Client: The target is a bacterial Cyanovirin-N domain-containing protein: MKRNCWLLICVCALLASSAFGQDKCSVRTTHARYGTTCQGFVSTGAGQPLAPFTLLGTCTGDASGFFTCQGTQSFGGFVVPAVDAGQSTVNPDCTGQITYNQGTPSELDINFLVLNDGKELRGMLQNSGSAVQCDLIRMDKDPN

The starting nanobody, numbered sequentially, is: EVQLVESGGGLVQAGGSLRLSCVASGIDIELSEMAWYRQPPGNERDWVATIFLIFTDYADSVKGRFTVSRDNAKNTLYLQMNSLEPEDTATYYCWDHIDNIWGQGTLVTVSS

Structure prediction before any mutation:
């Protein structure tokens, strides 16, 4: 009896999918304005308890991958301004890294994923002693 | 215009104390992360202490000897330095995160 080719079709489809591995991101993919939220817990100093943290703001990535961000943060329940700027890199596999405020006490290291052709970024703070995730959603038009 | 002006530096003997002040104008220091840095003669600037909201943090070399504080009514940042050592000799700067601005610095010299 002839076997059905269903398993061979699945194998061929998997091989064809690997041949179409088309992760084509760059810093240009993140050339947009994003609505930004973050949440988690942040370090307040060596040997001190973590503080709850949230952020609501906007970030703009330029054509070179430089980001400028502003908004408000809730840091341990205190609501104050948040301002950050930094240079990113974006790999062809759509992973990226950004260092905000490099060389200052406010330096932040974030690893992120570029999703949906740059319509969404998802990031995680890499700084020791903190646990923060951020979501960035592309906005439809420039701010006035 | 945002300005930061440090004062209170001077010559002090080892084991002595000083209080540095940083008077801010054009910004509400209550809302900003503020820090003290120091630059020893012929060296890079080193972080000393940070204050943000109710939270403070210190470099290991000064922990237990130095205290950062502020007076919001005077819009002034302080650094209380106790048990001073010759290694604490430096120009001390205050820094404001929101504006990324430094003061002019105040010199502290600790003699044996």
């Amino acid at each position: 009896m002839k076997r059905n080719c269903w398993l061979l079709i699945c194998v061929c489809a998997l091989l064809a999918s690997s041949a179409f591995g088309q992760d084509k991101c760059s810093v240009r993919t993140t050339h947009a304005r994003y609505g930004t939220t973050c949440q988690g817990f942040v370090s307040t100093g060596a040997g001190q308890p973590l503080a709850p943290f949230t952020l609501l703001g906007t970030c703009t990535g330029d054509a070179s991958g430089f980001f400028t961000c502003q908004g408000t943060q809730s840091f341990g329940g205190f609501v104050v301004p948040a301002v950050d700027a930094g240079q990113s890199t974006v790999n062809p596999d759509c992973t990226g890294q950004i260092t905000y405020n490099q060389g200052t006490p406010s330096e932040l290291d974030i690893n992120f994923l570029v999703l949906n052709d740059g319509k969404e970024l998802r990031g995680m703070l890499q700084n020791s002693g903190s646990a923060v995730q951020c979501d960035l959603i592309r906005m439809d038009k420039d701010p006035n | 215009e945002v300005q930061l002006v440090e004062s209170g530096g001077g010559l002090v003997q080892a084991g002595g104390s000083l209080r540095l002040s940083c008077v801010a104008s054009g910004i509400d220091i209550e809302l900003s992360e503020m820090a003290w840095y120091r630059q020893p003669p012929g060296n890079e600037r080193d972080w000393v202490a940070t204050i943000f909201l109710i939270f403070t943090d210190y470099a290991d070399s000064v922990k237990g000897r130095f205290t950062v504080s502020r007076d919001n009514a005077k819009n002034t940042l302080y650094l209380q330095m106790n048990s001073l050592e010759p290694e604490d000799t430096a120009t001390y700067y205050c820094w404001d995160h929101i504006d990324n601005i430094w003061g002019q610095g105040t010199l502290v010299t600790v003699s044996s």

Consultant: Every structure and binding outcome here is a prediction from modeled complexes, not a measurement.

Client: The first mutant combines L53V, I54V and W95T in the nanobody. How does it fare?

Consultant: It ranks lower than the starting design, which remains the parent. In the parent's CDR2, L53 touches target F75 and F78, and I54 touches F78; in CDR3, W95 lies against target T104 and P105. All three side chains shrink and the mutant cannot be placed reliably, so no single mutation can be blamed.

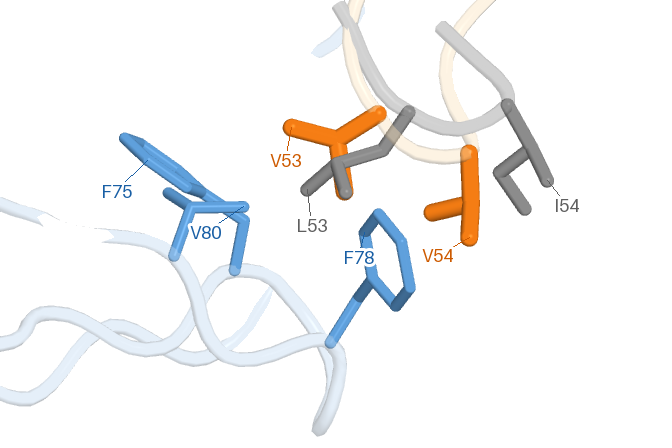
L53V and I54V near target F75, F78 and V80, with old side chains gray, new ones orange and target residues blue. In every panel, a dashed line is a polar contact in that particular model; only those that persist from model to model count as bonds in the text.

Client: What about F52R in CDR2?

Consultant: Predicted binding is weaker. The parent's F52 rests against target Q73, F75 and V80, a largely hydrophobic patch on the strands. With arginine the pose is uncertain, plausibly because a charged group is costly to bury there.

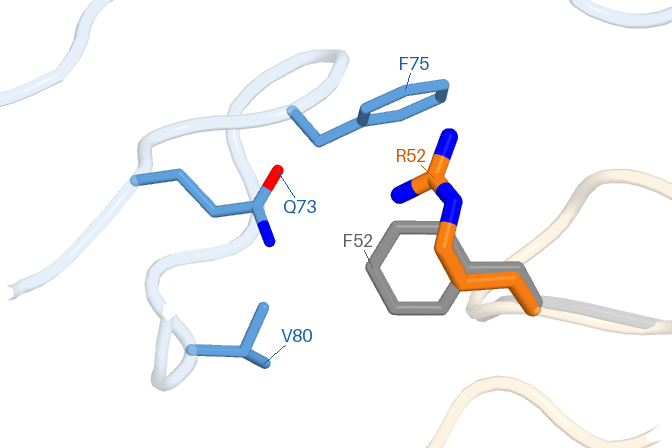
F52R overlaid on the parent's pose, with target Q73, F75 and V80.

Client: And E33Q, I54V and F55Y together?

Consultant: This mutant ranks higher and becomes the parent. In CDR1, Q33 still touches target S106, though without the hydrogen bond E33 made. V54 keeps the contact with target F78, Y55 keeps those with T44 and F75, and binder L31 now reaches target P81. Removing a charge or adding a hydroxyl may help, but this comparison cannot separate them.

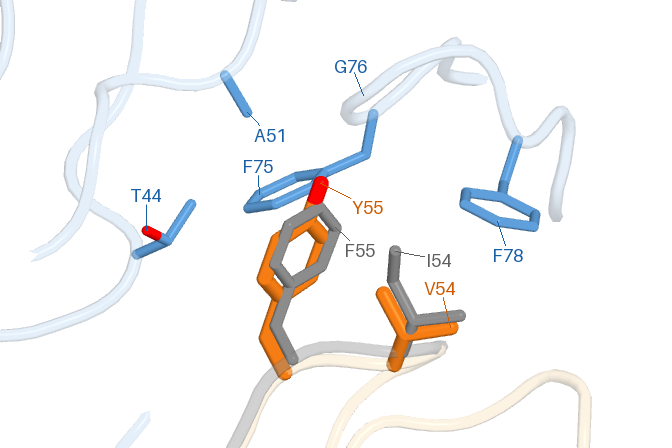
F55Y and I54V with target T44, F75 and F78.

Client: What does I29L do in CDR1?

Consultant: It is predicted to impair binding. Neither side chain makes a lasting contact with the target, so the contacts do not explain the loss.

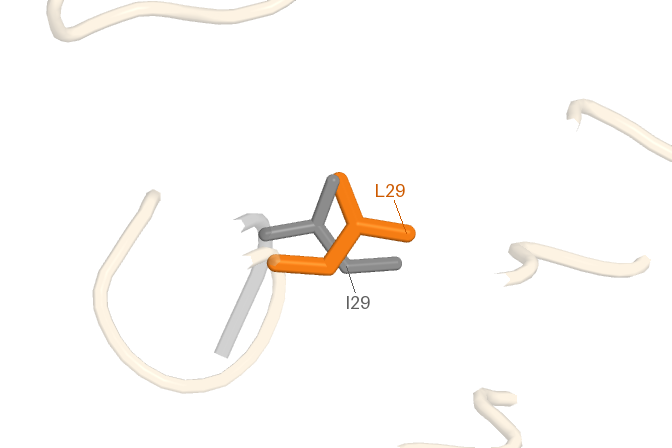
I29L, with no target residue close enough to be drawn.

Client: How about L31V, F52Q and V54Y?

Consultant: The mutant ranks far lower, with no dependable pose. In the parent, L31 meets target P81, F52 covers Q73, F75 and V80, and V54 meets F78. A shorter side chain, a polar one and a bulkier one could each disturb this hydrophobic fit.

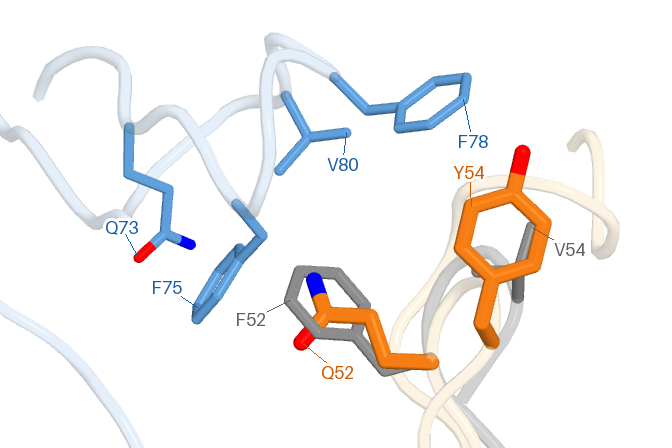
F52Q and V54Y with target Q73, F75, F78 and V80.

Client: What happens with Q33R?

Consultant: Predicted binding is much weaker. Binder Q33 sits against S106 in a target loop, and with arginine the complex is no longer modeled convincingly. Glutamate and glutamine both fit here, so the extra length or the positive charge may be the problem.

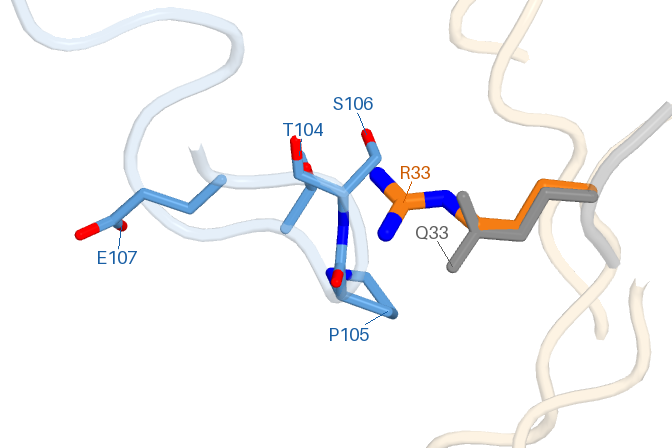
Q33R overlaid on the parent's pose, with target T104, P105, S106 and E107.

Client: Suppose we combine Q33E, L53G and Y55F.

Consultant: That is far inferior by the score, and its pose is unresolved. Binder positions 33 and 55, facing target S106 and T44/F75 respectively, revert to their starting residues. Glycine removes the side chain with which L53 touches target F75, F78 and V80, and may loosen CDR2, though the reversions could also contribute.

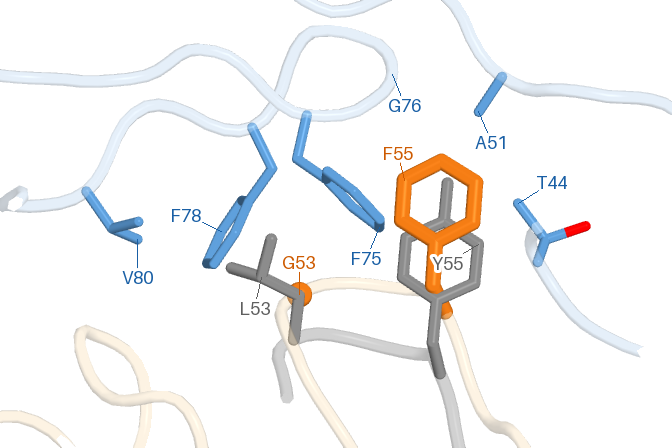
Y55F and L53G with target T44, F75, F78 and V80.

Client: And I98E in CDR3?

Consultant: It ranks lower. I98 only grazes target V83, and glutamate finds no stable partner. Elsewhere, binder Y55 gains target A51, but binder L31, Q33 and L53 lose target P81, S106 and V80, respectively. A charge at this nonpolar edge may shift how the nanobody sits.

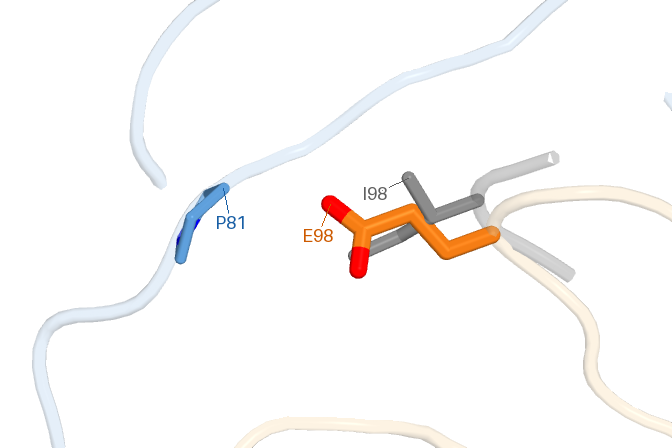
I98E beside target P81.

Client: What about Q33E, L53P and V54I?

Consultant: These are predicted to impair binding severely, and no trustworthy pose emerges. E33 and I54 are starting residues, which met target S106 and F78. Proline replaces the leucine touching target F75, F78 and V80 and could distort the CDR2 backbone, but its effect is not isolated.

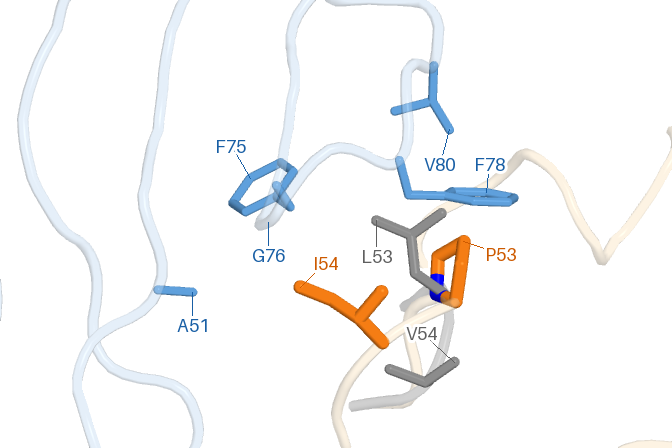
L53P and V54I with target F75, F78 and V80.

Client: How does F52G compare with the parent?

Consultant: It ranks far lower. Glycine leaves no side chain to cover target Q73, F75 and V80, and the mutant has no well-defined placement. Taken with F52R, this suggests the patch needs the ring's broad nonpolar surface.

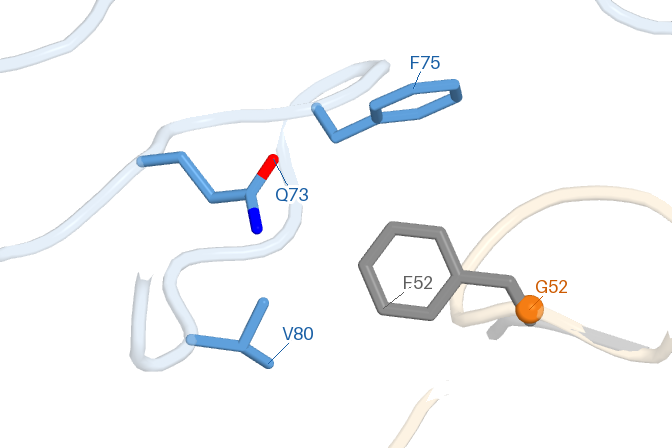
F52G overlaid on the parent's pose, with target Q73, F75 and V80.

Client: What does D57W do in CDR2?

Consultant: Predicted binding is stronger, and this mutant is the new parent. D57 merely brushes target G45, whereas W57 lies against target T44 and hydrogen-bonds to its backbone. Tryptophan offers both a wide ring and a hydrogen-bond donor, which probably suits this loop better than a short, charged side chain.

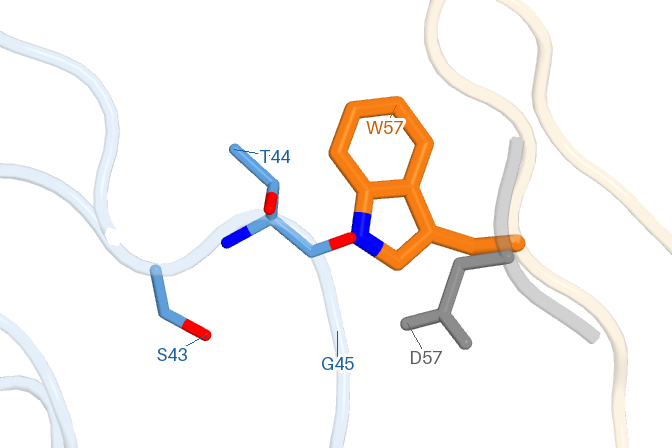
D57W with target S43, T44 and G45.

Client: Now Q33E, Y55F and W57D?

Consultant: By the score, that is far inferior. E33 regains its hydrogen bond to target S106, binder T56 forms a backbone hydrogen bond with target Q48, and F55 still meets T44 and F75. However, D57 trades tryptophan's hold on target T44 for contact with G45. The restored hydrogen bonds apparently do not make up for what the three reversions remove.

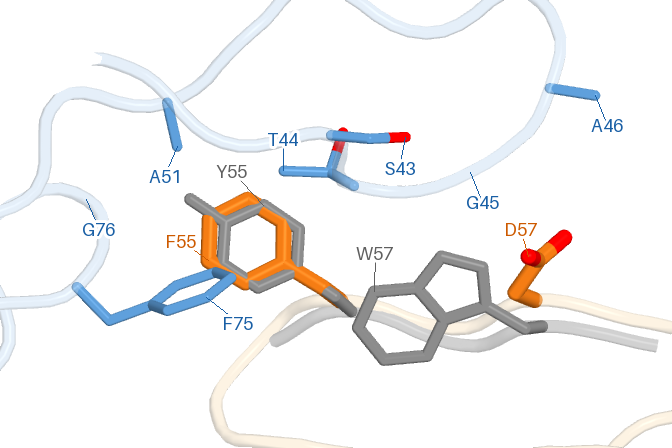
Y55F and W57D with target T44, G45 and F75.

Client: And Y55F alone?

Consultant: The mutant ranks lower. Either ring touches target T44 and F75; meanwhile binder W57 gains target F75 and binder L31 loses target P81. Only the hydroxyl differs, so it appears to matter, perhaps by influencing how the nanobody is seated, although no hydrogen bond from it is seen.

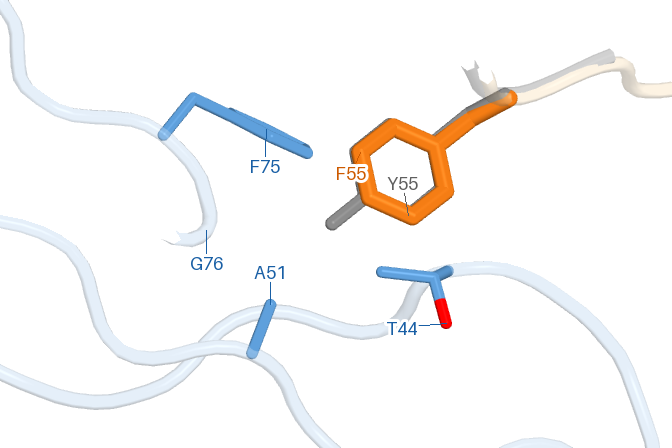
Y55F with target T44, A51, F75 and G76.

Client: What about T50M, Y55H and W57K, all in CDR2?

Consultant: Predicted binding is far weaker, and the pose is in doubt. In the parent, T50 touches target P105, Y55 meets T44 and F75, and W57 hydrogen-bonds to T44. Methionine might crowd the proline, while histidine and lysine offer less nonpolar surface than the rings they replace. Their shares of the loss are unknown.

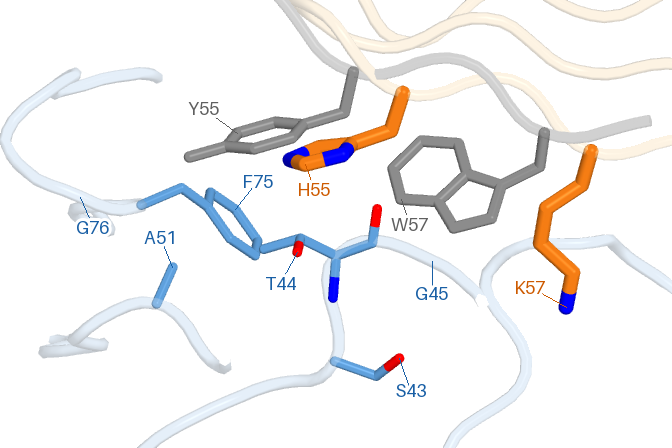
Y55H and W57K with target T44, G45 and F75.

Client: How do A35P, F52L and Y55L fare?

Consultant: They rank far lower, without a credible pose. Binder A35 lightly contacts target P105, and proline could strain the backbone there. The leucines stay hydrophobic but lack the flat rings that F52 and Y55 both set against target F75. Either effect could be responsible.

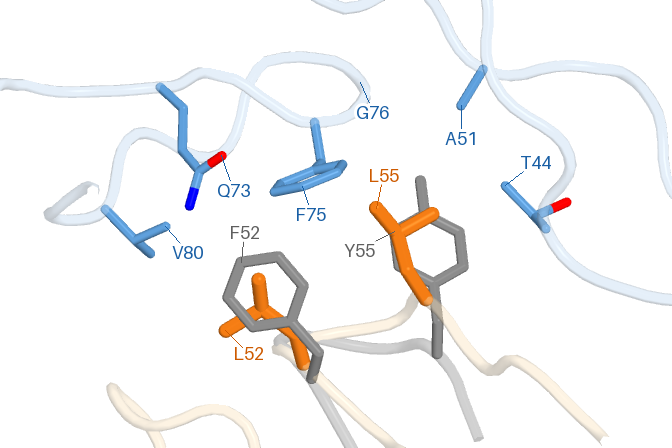
Y55L and F52L with target T44, Q73, F75 and V80.

Client: And L53V on its own?

Consultant: It is predicted to improve binding, so it is carried forward. L53 touches target F75, F78 and V80; V53 keeps only F78, while binder W57 gains F75. The compact valine may let CDR2 settle better. With V53 and V54 both now accepted, W95T becomes the main suspect in the first mutant, although the background differs.

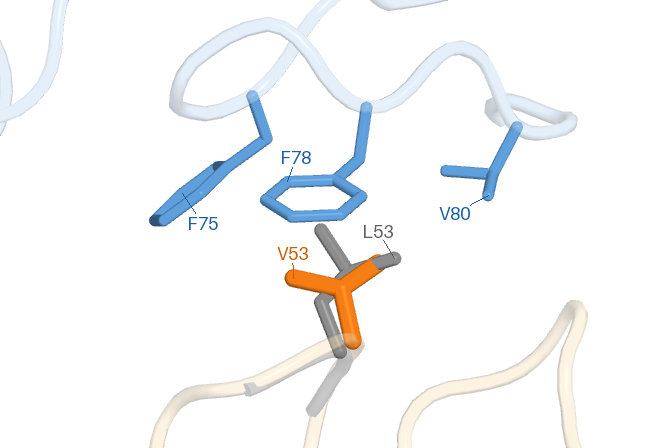
L53V with target F75, F78 and V80.

Client: What does I98A do?

Consultant: It ranks much lower. In this parent, I98 rests against target P81. Alanine loses that contact and only skims V83, and binder Q33 loses target S106. As with I98E, the result suggests that a sizable hydrophobic side chain steadies this edge.

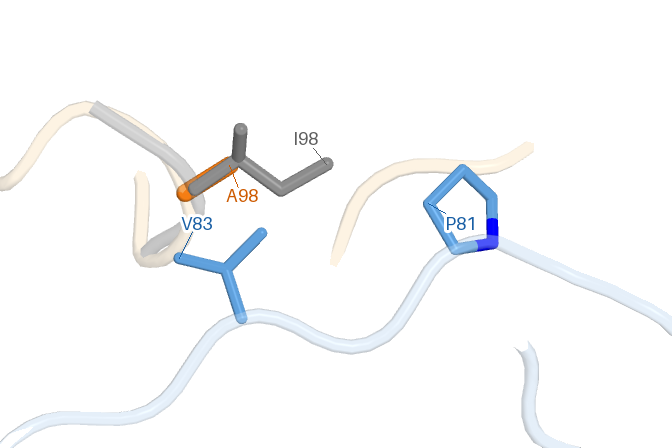
I98A with target P81 and V83.

Client: And V53S?

Consultant: Predicted binding is much weaker. Binder V53 touches target F78, and with serine the model cannot settle on a pose. A small polar group is probably a poor partner for that ring, consistent with the low ranking of the mutant containing L53G.

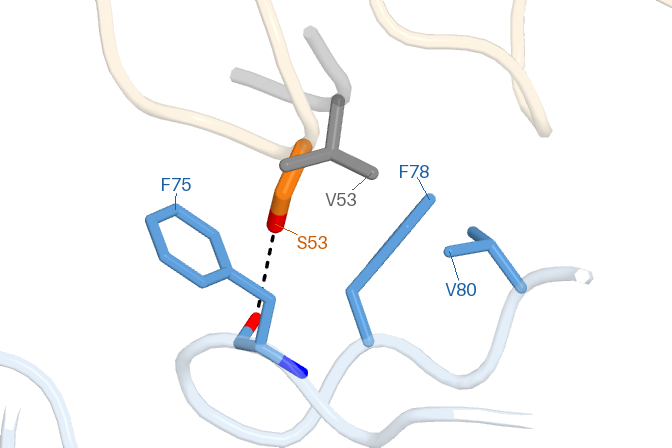
V53S with target F75, F78 and V80.

Client: Which design is best overall?

Consultant: The one carrying E33Q, L53V, I54V, F55Y and D57W. It ranks far higher than the start, and its predicted interface is moderately confident. Its sequence is: EVQLVESGGGLVQAGGSLRLSCVASGIDIELSQMAWYRQPPGNERDWVATIFVVYTWYADSVKGRFTVSRDNAKNTLYLQMNSLEPEDTATYYCWDHIDNIWGQGTLVTVSS

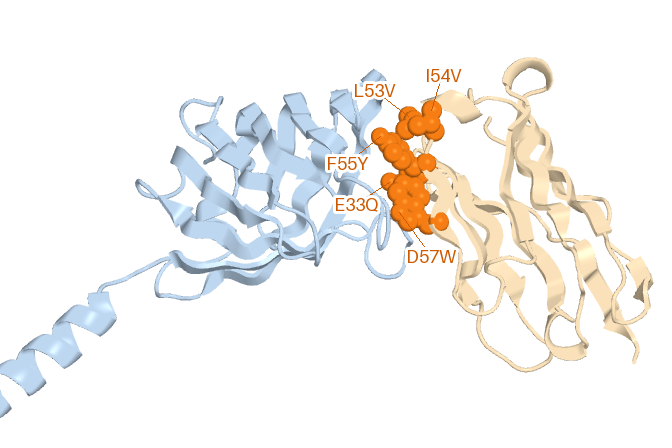
The final complex, with the target pale blue, the binder pale orange and side chains that differ from the start as orange spheres.

Client: What does this target want from a binder?

Consultant: The predictions favor a hydrophobic CDR2 over target F75, F78 and V80. On the binder, that means phenylalanine at 52, a compact nonpolar valine at 53, and tyrosine over phenylalanine at 55. Tryptophan at 57 adds surface and a backbone hydrogen bond at target T44. Valine suffices at 54, though its own benefit is not isolated.

At the target's T104–S106 loop, the favored design sets Y37, W47, T50 and W95 against P105 and Q33 against S106, while H97 hydrogen-bonds to S106 and the backbone of target V83. Of these binder positions, only 33 is varied alone. Binder L31 and I98 cover target P81, with isoleucine preferred to alanine or glutamate at 98.

The predictions argue against arginine at binder positions 33 or 52, glycine at 52, serine at 53 and leucine at 29. Glycine or proline at 53 and proline at 35 are also suspect, though seen only in combinations. Above all, they favor well-fitted nonpolar and aromatic side chains over simply adding contacts.